Recognition of an MBL fold metallo-hydrolase by a helical minibinder

The site on this MBL fold metallo-hydrolase, from a Nitrospinota bacterium, poses a problem of mixed chemistry. A binder must cover nonpolar side chains on a helix and nearby loops while also accommodating an arginine and an aspartate that lie close together. The nonpolar surfaces call for a match of shape, and the charged pair for well-placed polar partners.

The target sequence, which may be one domain of the protein, is: MGLKVSVLTVGPIDVNCHVLYCEEHKSAIIVDPGDSSAKIIKFVEDNGLKPGMVIATHCHADHTGAVAKLTEHFGLPFLCHADDEWMLDNPEQKEMARYLGISSPPKNDDSLTDGESVDVCDDYAVKVIHTPGHTQGGISLYARGILIVGDTLFRASVGRSDLAGGNHDQLVKSIKERLFSLPNDTVVYPGHGETTTIGYEKEHNPFLRQTEGYN

The starting binder, 93 residues long, is: MTREELEELYREIVEELEEEAERIIREAEAVAGDERAELPDEREFEEVYDAMEALLKEPDLPPELGKRVVVAEDRLYRRYKKVQAERLARAQQ

Predicted complex (target, then binder):
């Protein structure tokens, strides 16, 4: 209704950059700008959007590759969860950015915490939900009917948990305990691939119907 | 070895790994809905995946080949693991 999500799929491994904006006020949050800063800037400017910040749902290189250029161009703060801050200057992440042909991110300007409310505009805010497991600082952003999850939950899949800082049991626990309590018709906007819903994933996700303790 | 020879060697290795990754994905997905068919041996997945990881650590790997490896590795991991999870979930019913 008044809060909208636009998806810009960017980069060589098809990261979904989400632009969350208030339709009435044009205030926006840019989420996971992984690549293609010129495309994102054009979209923001062509639609008269007024971004207030950049958020990374988690700090893997493919989700942060356009942060530096966007924050410089628009004069924006960059925010993420504190448990992912180590990745922003991590050699392995820098090497990944080099292969992907994207920039390494700057240091974050502030940290987000579980349960925090982040204003999009005077009328709308999103709730930060800490959903660790793909990374230790993975977060999801929730507003009524909208859940931006980064690489925590995909349609019929879940994020990888074999990379540094990943933990599969923790990831499954985060989803079941922190996301599955949301209304079934909540639309899930994942970091890769198509949208889904909480209700669909409760019923059909093969990673979430398995016996606990095994991965 | 000259730089050109090393780059050609890397290109050949990347092409072989891409082909093996696609074969593993194709075989896994062909049996995704067929409980009687066997998933490709997990060791084949692990060998190709570990070879890609090792290649990404090579300091002389040309960046464009590194990009191809990153893409192929991500695809292999996600597609194979999804089928594996589906079959495991059915075995628990």
């Amino acid at each position: 209704m008044g809060l909208k999500v636009s998806v810009l799929t960017v980069g060589p491994i098809d990261v979904n950059c989400h632009v969350l904006y208030c339709e009435e006020h044009k205030s926006a949050i840019i989420v996971d700008p992984g690549d293609s800063s010129a495309k994102i800037i054009k979209f923001v400017e062509d639609n008269g959007l007024k971004p207030g910040m950049v958020i990374a749902t988690h700090c893997h290189a493919d989700h942060t590759g356009a942060v530096a250029k966007l924050t410089e161009h628009f004069g924006l703060p960059f925010l993420c969860h504190a448990d992912d801050e180590w990745m922003l200057d991590n050699p392995e992440q820098k090497e990944m950015a080099r292969y992907l042909g994207i920039s390494s991110p700057p240091k974050n300007d502030d940290s987000l915490t579980d349960g925090e409310s982040v204003d999009v505009c005077d009328d709308y805010a999103v709730k930060v939900i800490h959903t660790p497991g793909h990374t230790q600082g993975g977060i999801s952003l929730y507003a009524r009917g909208i859940l931006i999850v980064g690489d925590t939950l995909f349609r019929a899949s879940v994020g990888r948990s074999d990379l540094a800082g990943g933990n599969h049991d923790q990831l499954v626990k985060s989803i079941k305990e922190r996301l599955f309590s949301l209304p079934n018709d909540t639309v899930v906007y994942p970091g890769h691939g198509e949208t889904t819903t909480i209700g669909y994933e409760k019923e059909h996700n093969p990673f979430l119907r398995q016996t606990e303790g095994y991965n | 070895m000259t730089r050109e020879e090393l780059e050609e060697l890397y290109r050949e290795i990347v092409e072989e790994l891409e082909e093996e990754a696609e074969r593993i994905i194709r075989e896994a997905e062909a049996v995704a809905g067929d409980e009687r068919a066997e998933l490709p041996d997990e060791r084949e997945f692990e060998e190709v995946y570990d070879a890609m990881e090792a290649l990404l650590k090579e300091p002389d790997l040309p960046p464009e080949l590194g990009k191809r490896v990153v893409v192929a590795e991500d695809r292999l991991y996600r597609r194979y693991k999804k089928v594996q999870a589906e079959r495991l979930a059915r075995a628990q019913q």

All structures and outcomes here come from computation, and none from measurement. At the start, the binder's third helix runs from the target's Pro12, Ile13, Met96 and Leu100, past the charged Arg160 and Asp162, to Pro206 and Phe207. From the binder's second helix, Tyr49 reaches the charged pair and Leu56 meets target Tyr99. Each mutant carries one mutation made in the current lead, the best design so far, and is compared with it.

Mutant 1. With valine 70 to isoleucine, the predicted affinity improves. In the binder's third helix, Val70 touches only target Met96, whereas isoleucine also reaches Tyr99 and Leu100. The extra methylene probably fills out this hydrophobic patch. Elsewhere, binder Glu73 and Asp74 gain salt bridges to target Arg160, while Tyr49 loses its hydrogen bond to that arginine and Lys67 and Val71 give up some packing. This mutant becomes the current lead.

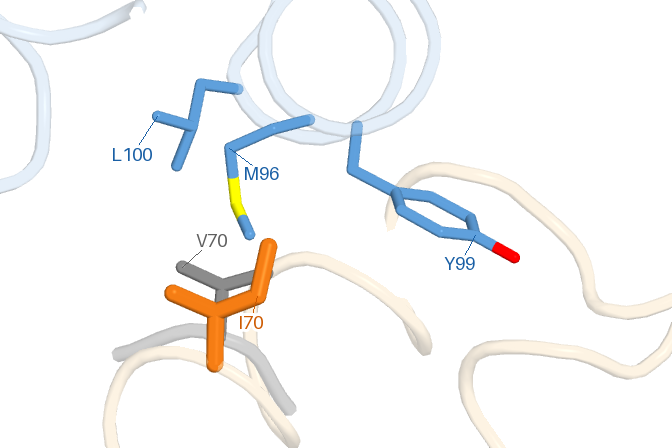
Valine 70 to isoleucine, with the old side chain in gray, the new one in orange, and target Met96, Tyr99 and Leu100 in blue. The close-ups each come from a single predicted structure, whose polar contacts are dashed; the discussion ignores those that don't recur across predictions.

Mutant 2. Lysine 81 to arginine gives an equivalent binder in the prediction. Both side chains, on the third helix, only graze target Phe207, so the guanidinium group finds no new partner. Binder Ala89 settles against target Pro206 without evident benefit, and the lead keeps its lysine.

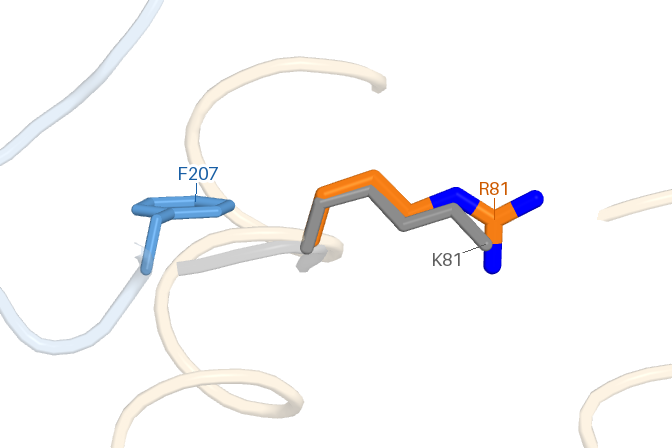
Lysine 81 to arginine, beside target Phe207.

Mutant 3. The leucine 88 to alanine mutant is expected to bind as strongly as the current lead. Leu88, late in the third helix, rests on target Gln210, and alanine keeps no lasting contact. A leucine lying against a polar side chain apparently contributes little in this pose. The mutation is not kept.

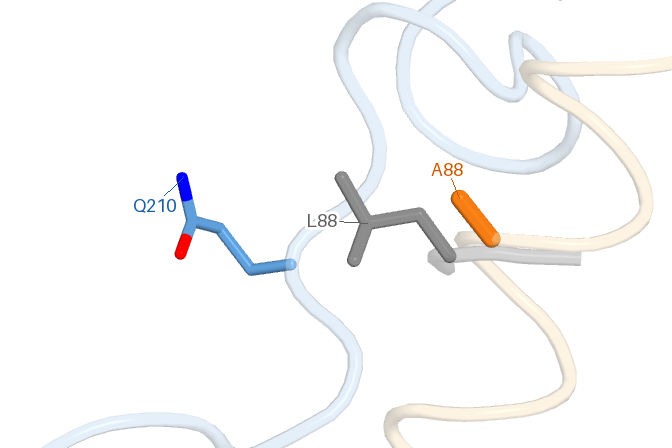
Leucine 88 to alanine, beside target Gln210.

Mutant 4. For tyrosine 77 to arginine, the computed affinity is similar to the lead's. Midway along the third helix, Tyr77 lies against target Arg160 and Asp162. Arginine touches Arg160 alone, bringing two positive charges together, and the binder shifts. Its Glu73 and Asp74 lose their salt bridges, Tyr49 trades its hydrogen bond from Asp162 to Arg160, and Val71 and Asp74 come to rest on target Pro12 and Ile13. Gains and losses seem to cancel, and the lead stands.

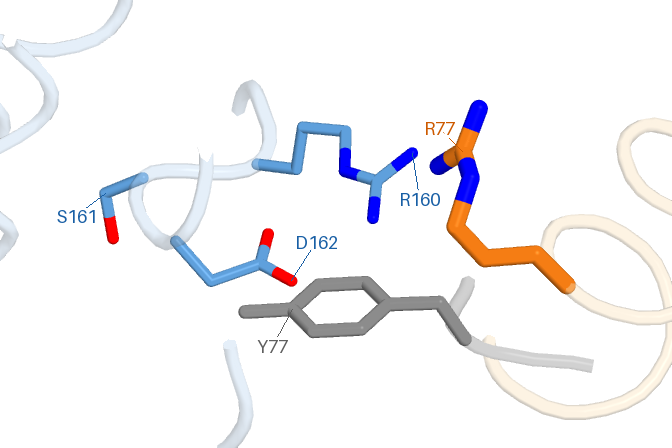
Tyrosine 77 to arginine, with target Arg160, Ser161 and Asp162.

Mutant 5. With leucine 56 to phenylalanine, the modelled association is as strong as in the current lead. Leu56, on the second helix, lies against target Tyr99 and hydrogen-bonds to it through the backbone. Phenylalanine keeps the packing but not the hydrogen bond, a loss its broader surface may offset. Leucine stays.

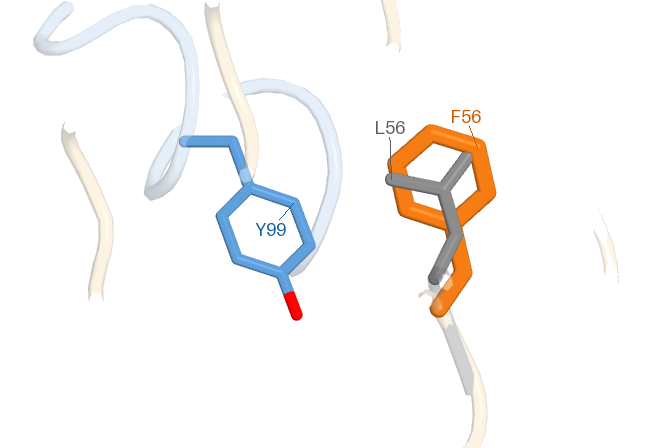
Leucine 56 to phenylalanine, beside target Tyr99.

Mutant 6. With glutamine 92 to glutamate, the predicted affinity holds steady. Near the binder's C terminus, Gln92 brushes target Gln210 and Thr211, while glutamate hydrogen-bonds to Thr211, including its backbone. Such peripheral bonds may do little more than replace bonds to water. The lead is unchanged.

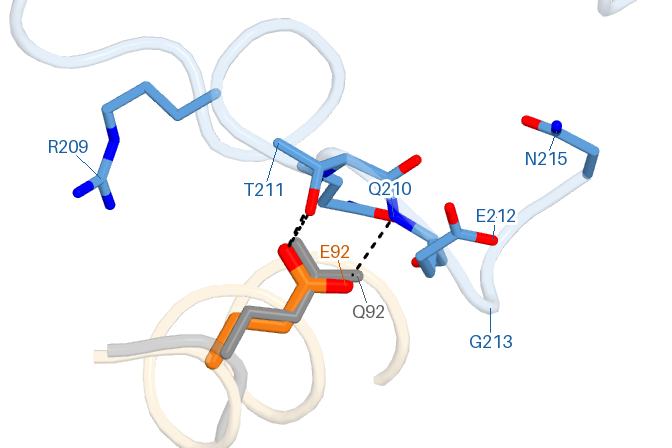
Glutamine 92 to glutamate, with target Arg209 through Gly213 and Asn215.

Mutant 7. Glutamate 73 to arginine gives, by computation, a severely impaired binder. Glu73, on the third helix, forms a salt bridge with target Arg160, although it also sits near the like-charged Asp162. The mutant has no reliable docking position, so its contacts cannot be read. Mutant 4 loses the same bridge without harm, which suggests that the trouble is a bulky cation at this spot facing Arg160. Glutamate is retained.

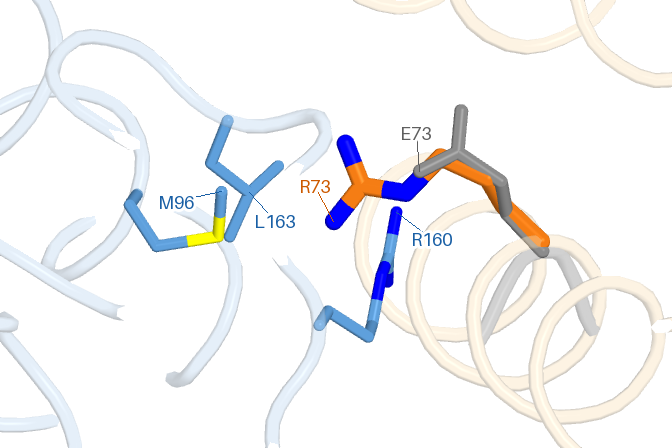
Glutamate 73 to arginine, laid onto the earlier design's pose, with target Met96, Arg160 and Leu163.

Mutant 8. The alanine 85 to isoleucine mutant is predicted to bind less strongly. Ala85, on the third helix, fits against both Pro206 and Phe207 of the target, but isoleucine keeps only Phe207. Binder Glu73 and Asp74 lose their salt bridges, Tyr49 switches from target Asp162 to Arg160, and new contacts from Val71 and Tyr77 do not compensate. The branched side chain probably holds the helix away from a loop that alanine approaches closely. The lead keeps alanine.

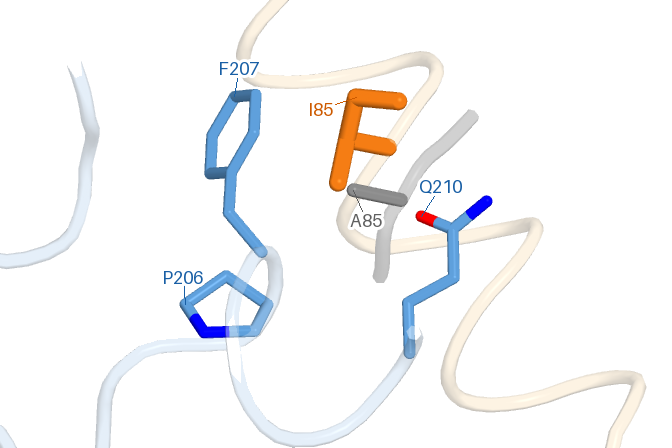
Alanine 85 to isoleucine, with target Pro206, Phe207 and Gln210.

Mutant 9. For glycine 66 to glutamine, the computed affinity is much lower than the lead's. Gly66, early in the third helix, scarcely meets target Tyr99. Glutamine packs against the ring, but binder Leu61 loses its own contact there, Glu73 its salt bridge, and Lys82 its hold on target Phe207. Tyr49 and Ala89 pick up contacts to no avail. Glycine probably leaves room that Tyr99 needs, and it is retained.

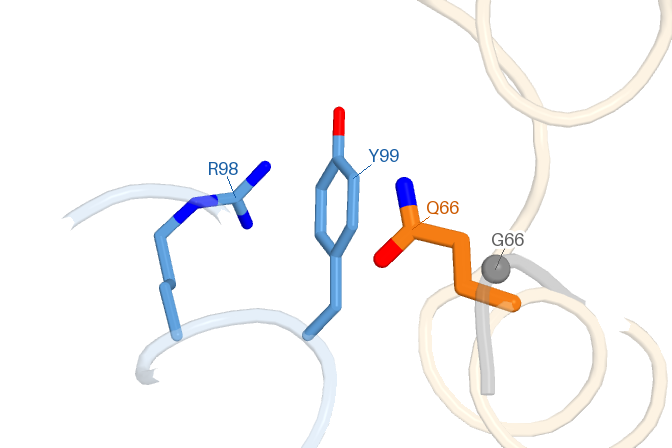
Glycine 66 to glutamine, with target Arg98 and Tyr99.

Mutant 10. With leucine 56 to tryptophan, the modelled association is far weaker than in the current lead. The indole extends beyond target Tyr99 to Met96 and the target's Glu92, but the backbone hydrogen bond disappears and binder Glu53 comes close to that like-charged glutamate. Although binder Tyr49 engages target Arg160, Glu73 loses its bridge and Lys82 leaves target Ala156 and Phe207. Since phenylalanine is tolerated without the hydrogen bond, excess bulk is the likelier cause. The mutation is discarded.

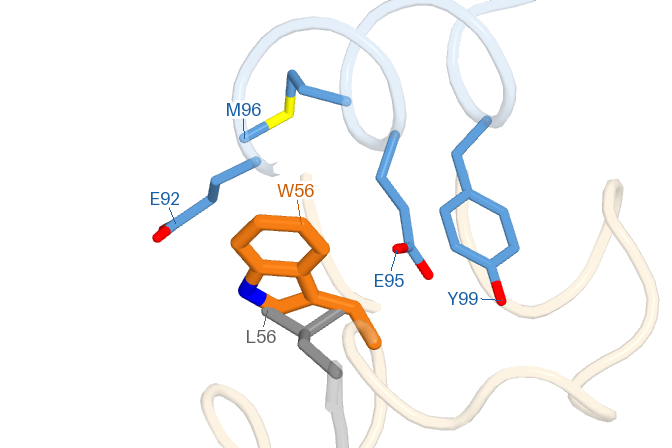
Leucine 56 to tryptophan, with target Glu92, Glu95, Met96 and Tyr99.

Mutant 11. With alanine 89 to tyrosine, the predicted affinity is essentially unchanged. Ala89, near the end of the third helix, lies just within reach of target Pro206 and Gln210. Tyrosine covers Pro206 and Arg209 and hydrogen-bonds to the arginine. The contacts do not explain why this brings no gain, and the lead keeps alanine.

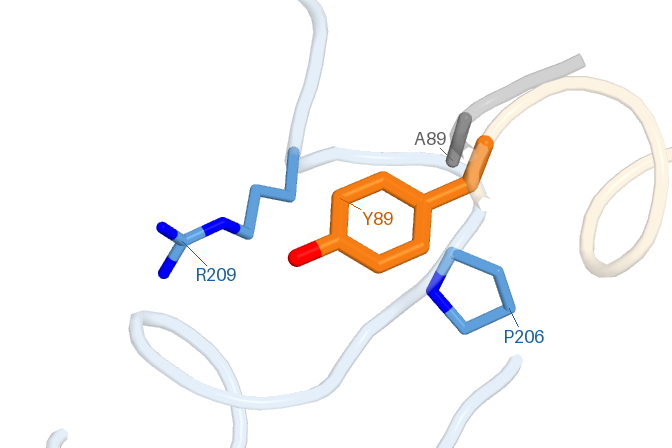
Alanine 89 to tyrosine, with target Pro206 and Arg209.

Mutant 12. Glutamate 86 to aspartate yields a binder computed to be equivalent. Either acid rests on target Pro206 from the third helix, and with the shorter one, binder Lys82 and Ala89 also meet the proline. The charge has no partner in either case, so its reach probably matters little. The lead stands.

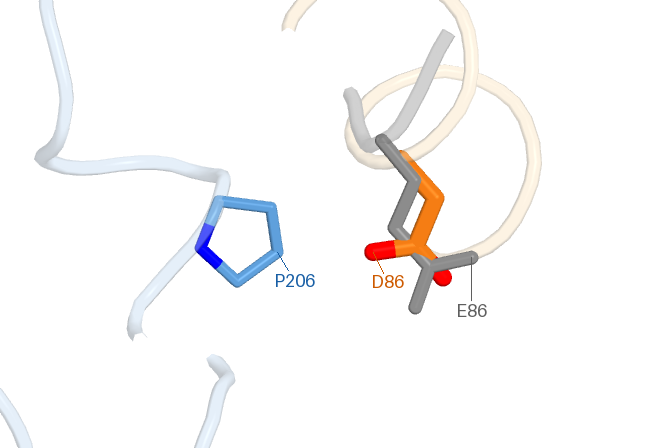
Glutamate 86 to aspartate, beside target Pro206.

Mutant 13. The glutamine 93 to alanine mutant is expected to bind about as well as the current lead. The binder's last residue only skims target Arg209, and alanine makes no consistent contact. A presumably mobile terminus has little to lose, and the mutation is not adopted.

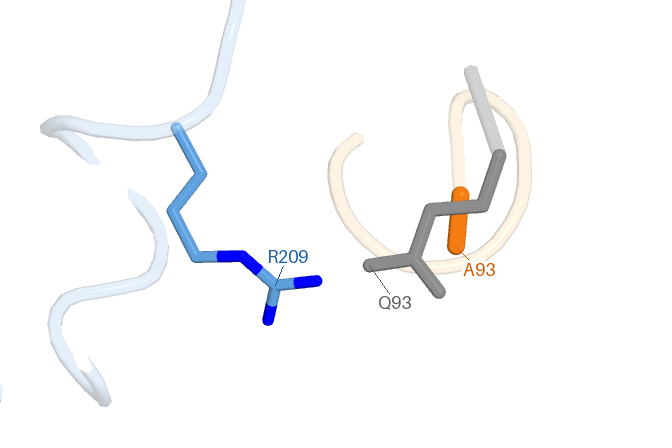
Glutamine 93 to alanine, beside target Arg209.

Mutant 14. For leucine 88 to phenylalanine, the computed affinity is again similar. The ring makes less contact with target Gln210 than leucine does, while binder Lys67 and Ala89 gain packing on target Leu100 and Pro206. Together with the alanine mutant, this suggests that size at position 88 matters little in this pose. Leucine stays.

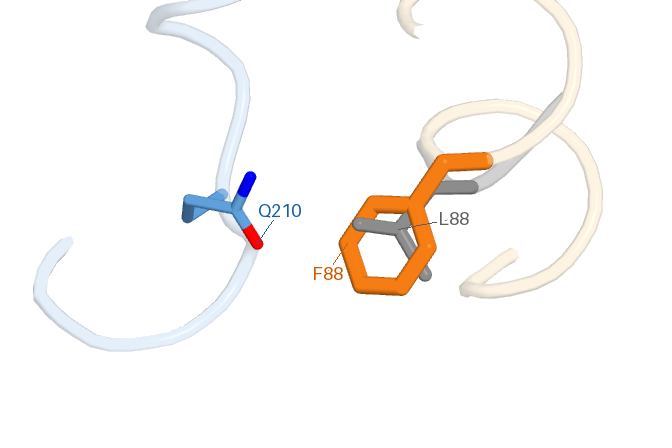
Leucine 88 to phenylalanine, beside target Gln210.

Mutant 15. With lysine 67 to valine, the modelled association matches that of the current lead. Lys67, early in the third helix, lies on target Pro12, whereas valine only brushes Pro12, Tyr99 and Leu100. Its hydrophobicity perhaps makes up for its shorter reach. The lead is unchanged.

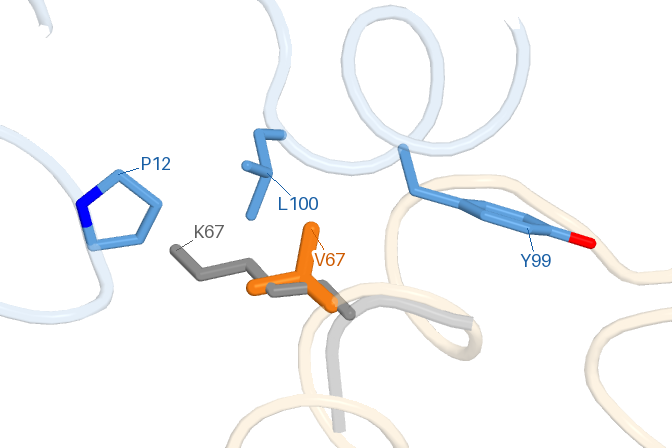
Lysine 67 to valine, with target Pro12, Tyr99 and Leu100.

Mutant 16. With tyrosine 77 to asparagine, the predicted affinity improves. The ring's packing on target Arg160 and Asp162 disappears, and asparagine hardly reaches Arg160. The binder shifts with the same exchanges as in mutant 4: Glu73 and Asp74 lose their salt bridges, Tyr49 bonds to Arg160 instead of Asp162, and Val71 and Asp74 pack on target Pro12 and Ile13. Removing the ring probably permits a better seating, which neutral asparagine can exploit without the repulsion that arginine brings. This mutant becomes the current lead, carrying Ile70 and Asn77.

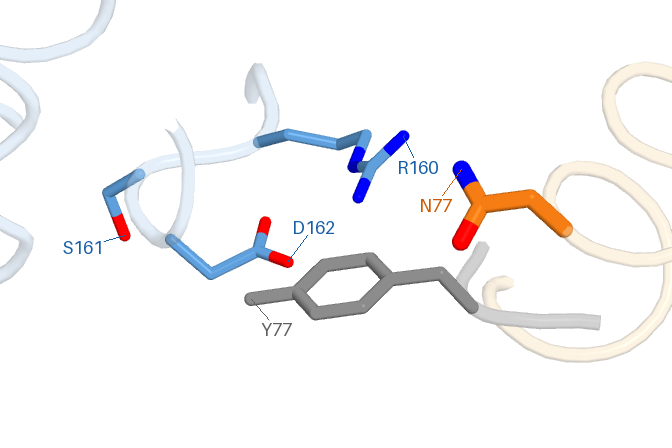
Tyrosine 77 to asparagine, with target Arg160, Ser161 and Asp162.

Mutant 17. Alanine 89 to histidine gives a greatly impaired binder in the prediction. Histidine packs on target Pro206, which alanine only grazes, and binder Tyr49 regains a hydrogen bond to target Asp162. However, binder Gln84 leaves Phe207, and Leu88 leaves both Pro206 and Phe207. Tyrosine is tolerated here in the earlier lead, so size alone is a poor explanation; more likely, the imidazole disturbs packing particular to the shifted pose. Alanine is retained.

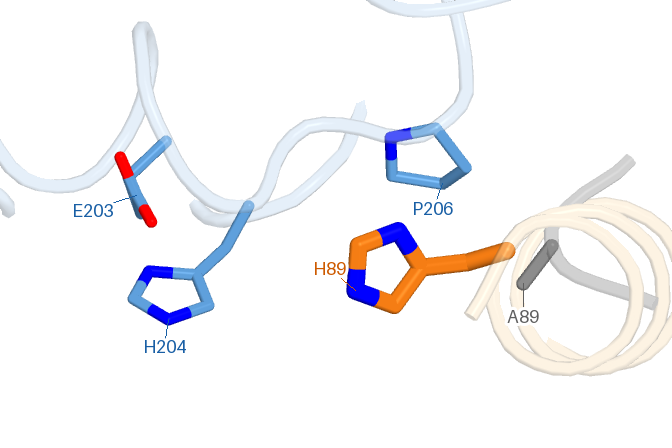
Alanine 89 to histidine, with target Glu203, His204 and Pro206.

Mutant 18. The lysine 81 to arginine mutant of the current lead is expected to bind far less strongly. Lys81 now lies lightly along target Ser157 through Arg160 and beside Phe207, while arginine keeps only faint contact with Gly159, Arg160 and Phe207. Binder Gln84 and Leu88 again lose their packing, despite new contacts from Tyr49 and Gln92. The same mutation is harmless in mutant 2, so the shifted pose probably leaves less room for a guanidinium group near Arg160. Lysine stays.

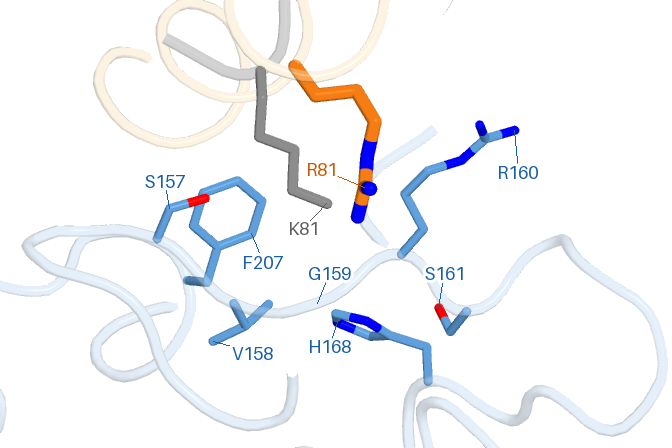
Lysine 81 to arginine, with target Ser157 through Ser161, His168 and Phe207.

The best design overall is mutant 16, which combines valine 70 to isoleucine with tyrosine 77 to asparagine. It has a confidently modelled interface and is predicted to bind far better than the starting design.

Its sequence is: MTREELEELYREIVEELEEEAERIIREAEAVAGDERAELPDEREFEEVYDAMEALLKEPDLPPELGKRVIVAEDRLNRRYKKVQAERLARAQQ

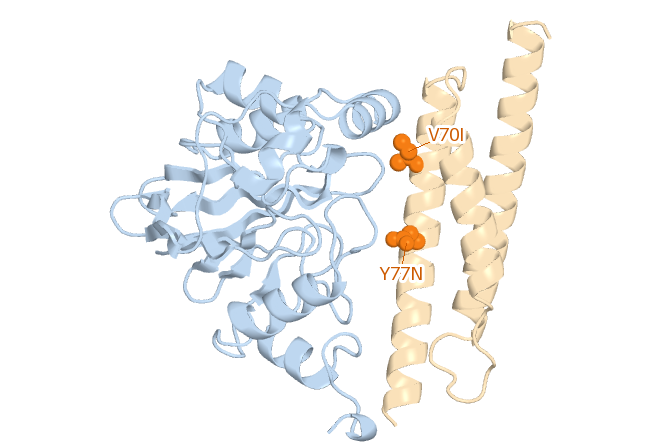
The final complex, with the target in pale blue, the binder in pale orange, and the side chains that differ from the start as orange spheres.

For this target, the predictions favor closely fitted packing at both ends of the site. At one end, binder Ile70 covers target Met96, Tyr99 and Leu100, Leu56 and Leu61 meet Tyr99, and Lys67, Val71 and Asp74 lie on Pro12 or Ile13. This region suits isoleucine at 70, leucine or phenylalanine at 56, and glycine at 66. Tryptophan at 56 and glutamine at 66 are to be avoided, even though each adds packing of its own.

At the other end, binder Gln84, Ala85 and Leu88 cover target Phe207, with Leu88 also on Pro206, and Gln92 hydrogen-bonds to Arg209 and the Pro206 backbone. The predictions favor alanine over isoleucine at 85 and, in the final pose, alanine over histidine at 89 and lysine over arginine at 81. Tolerance seen in one pose, as at position 88, should not be assumed in another.

In the middle, binder Tyr49 and Arg78 hydrogen-bond to target Arg160 and His192, respectively. Here the predictions favor a small, neutral polar side chain at 77 and strongly disfavor arginine in place of glutamate at 73. Salt bridges to Arg160 appear dispensable, provided the helix remains well seated on the nonpolar surfaces to either side.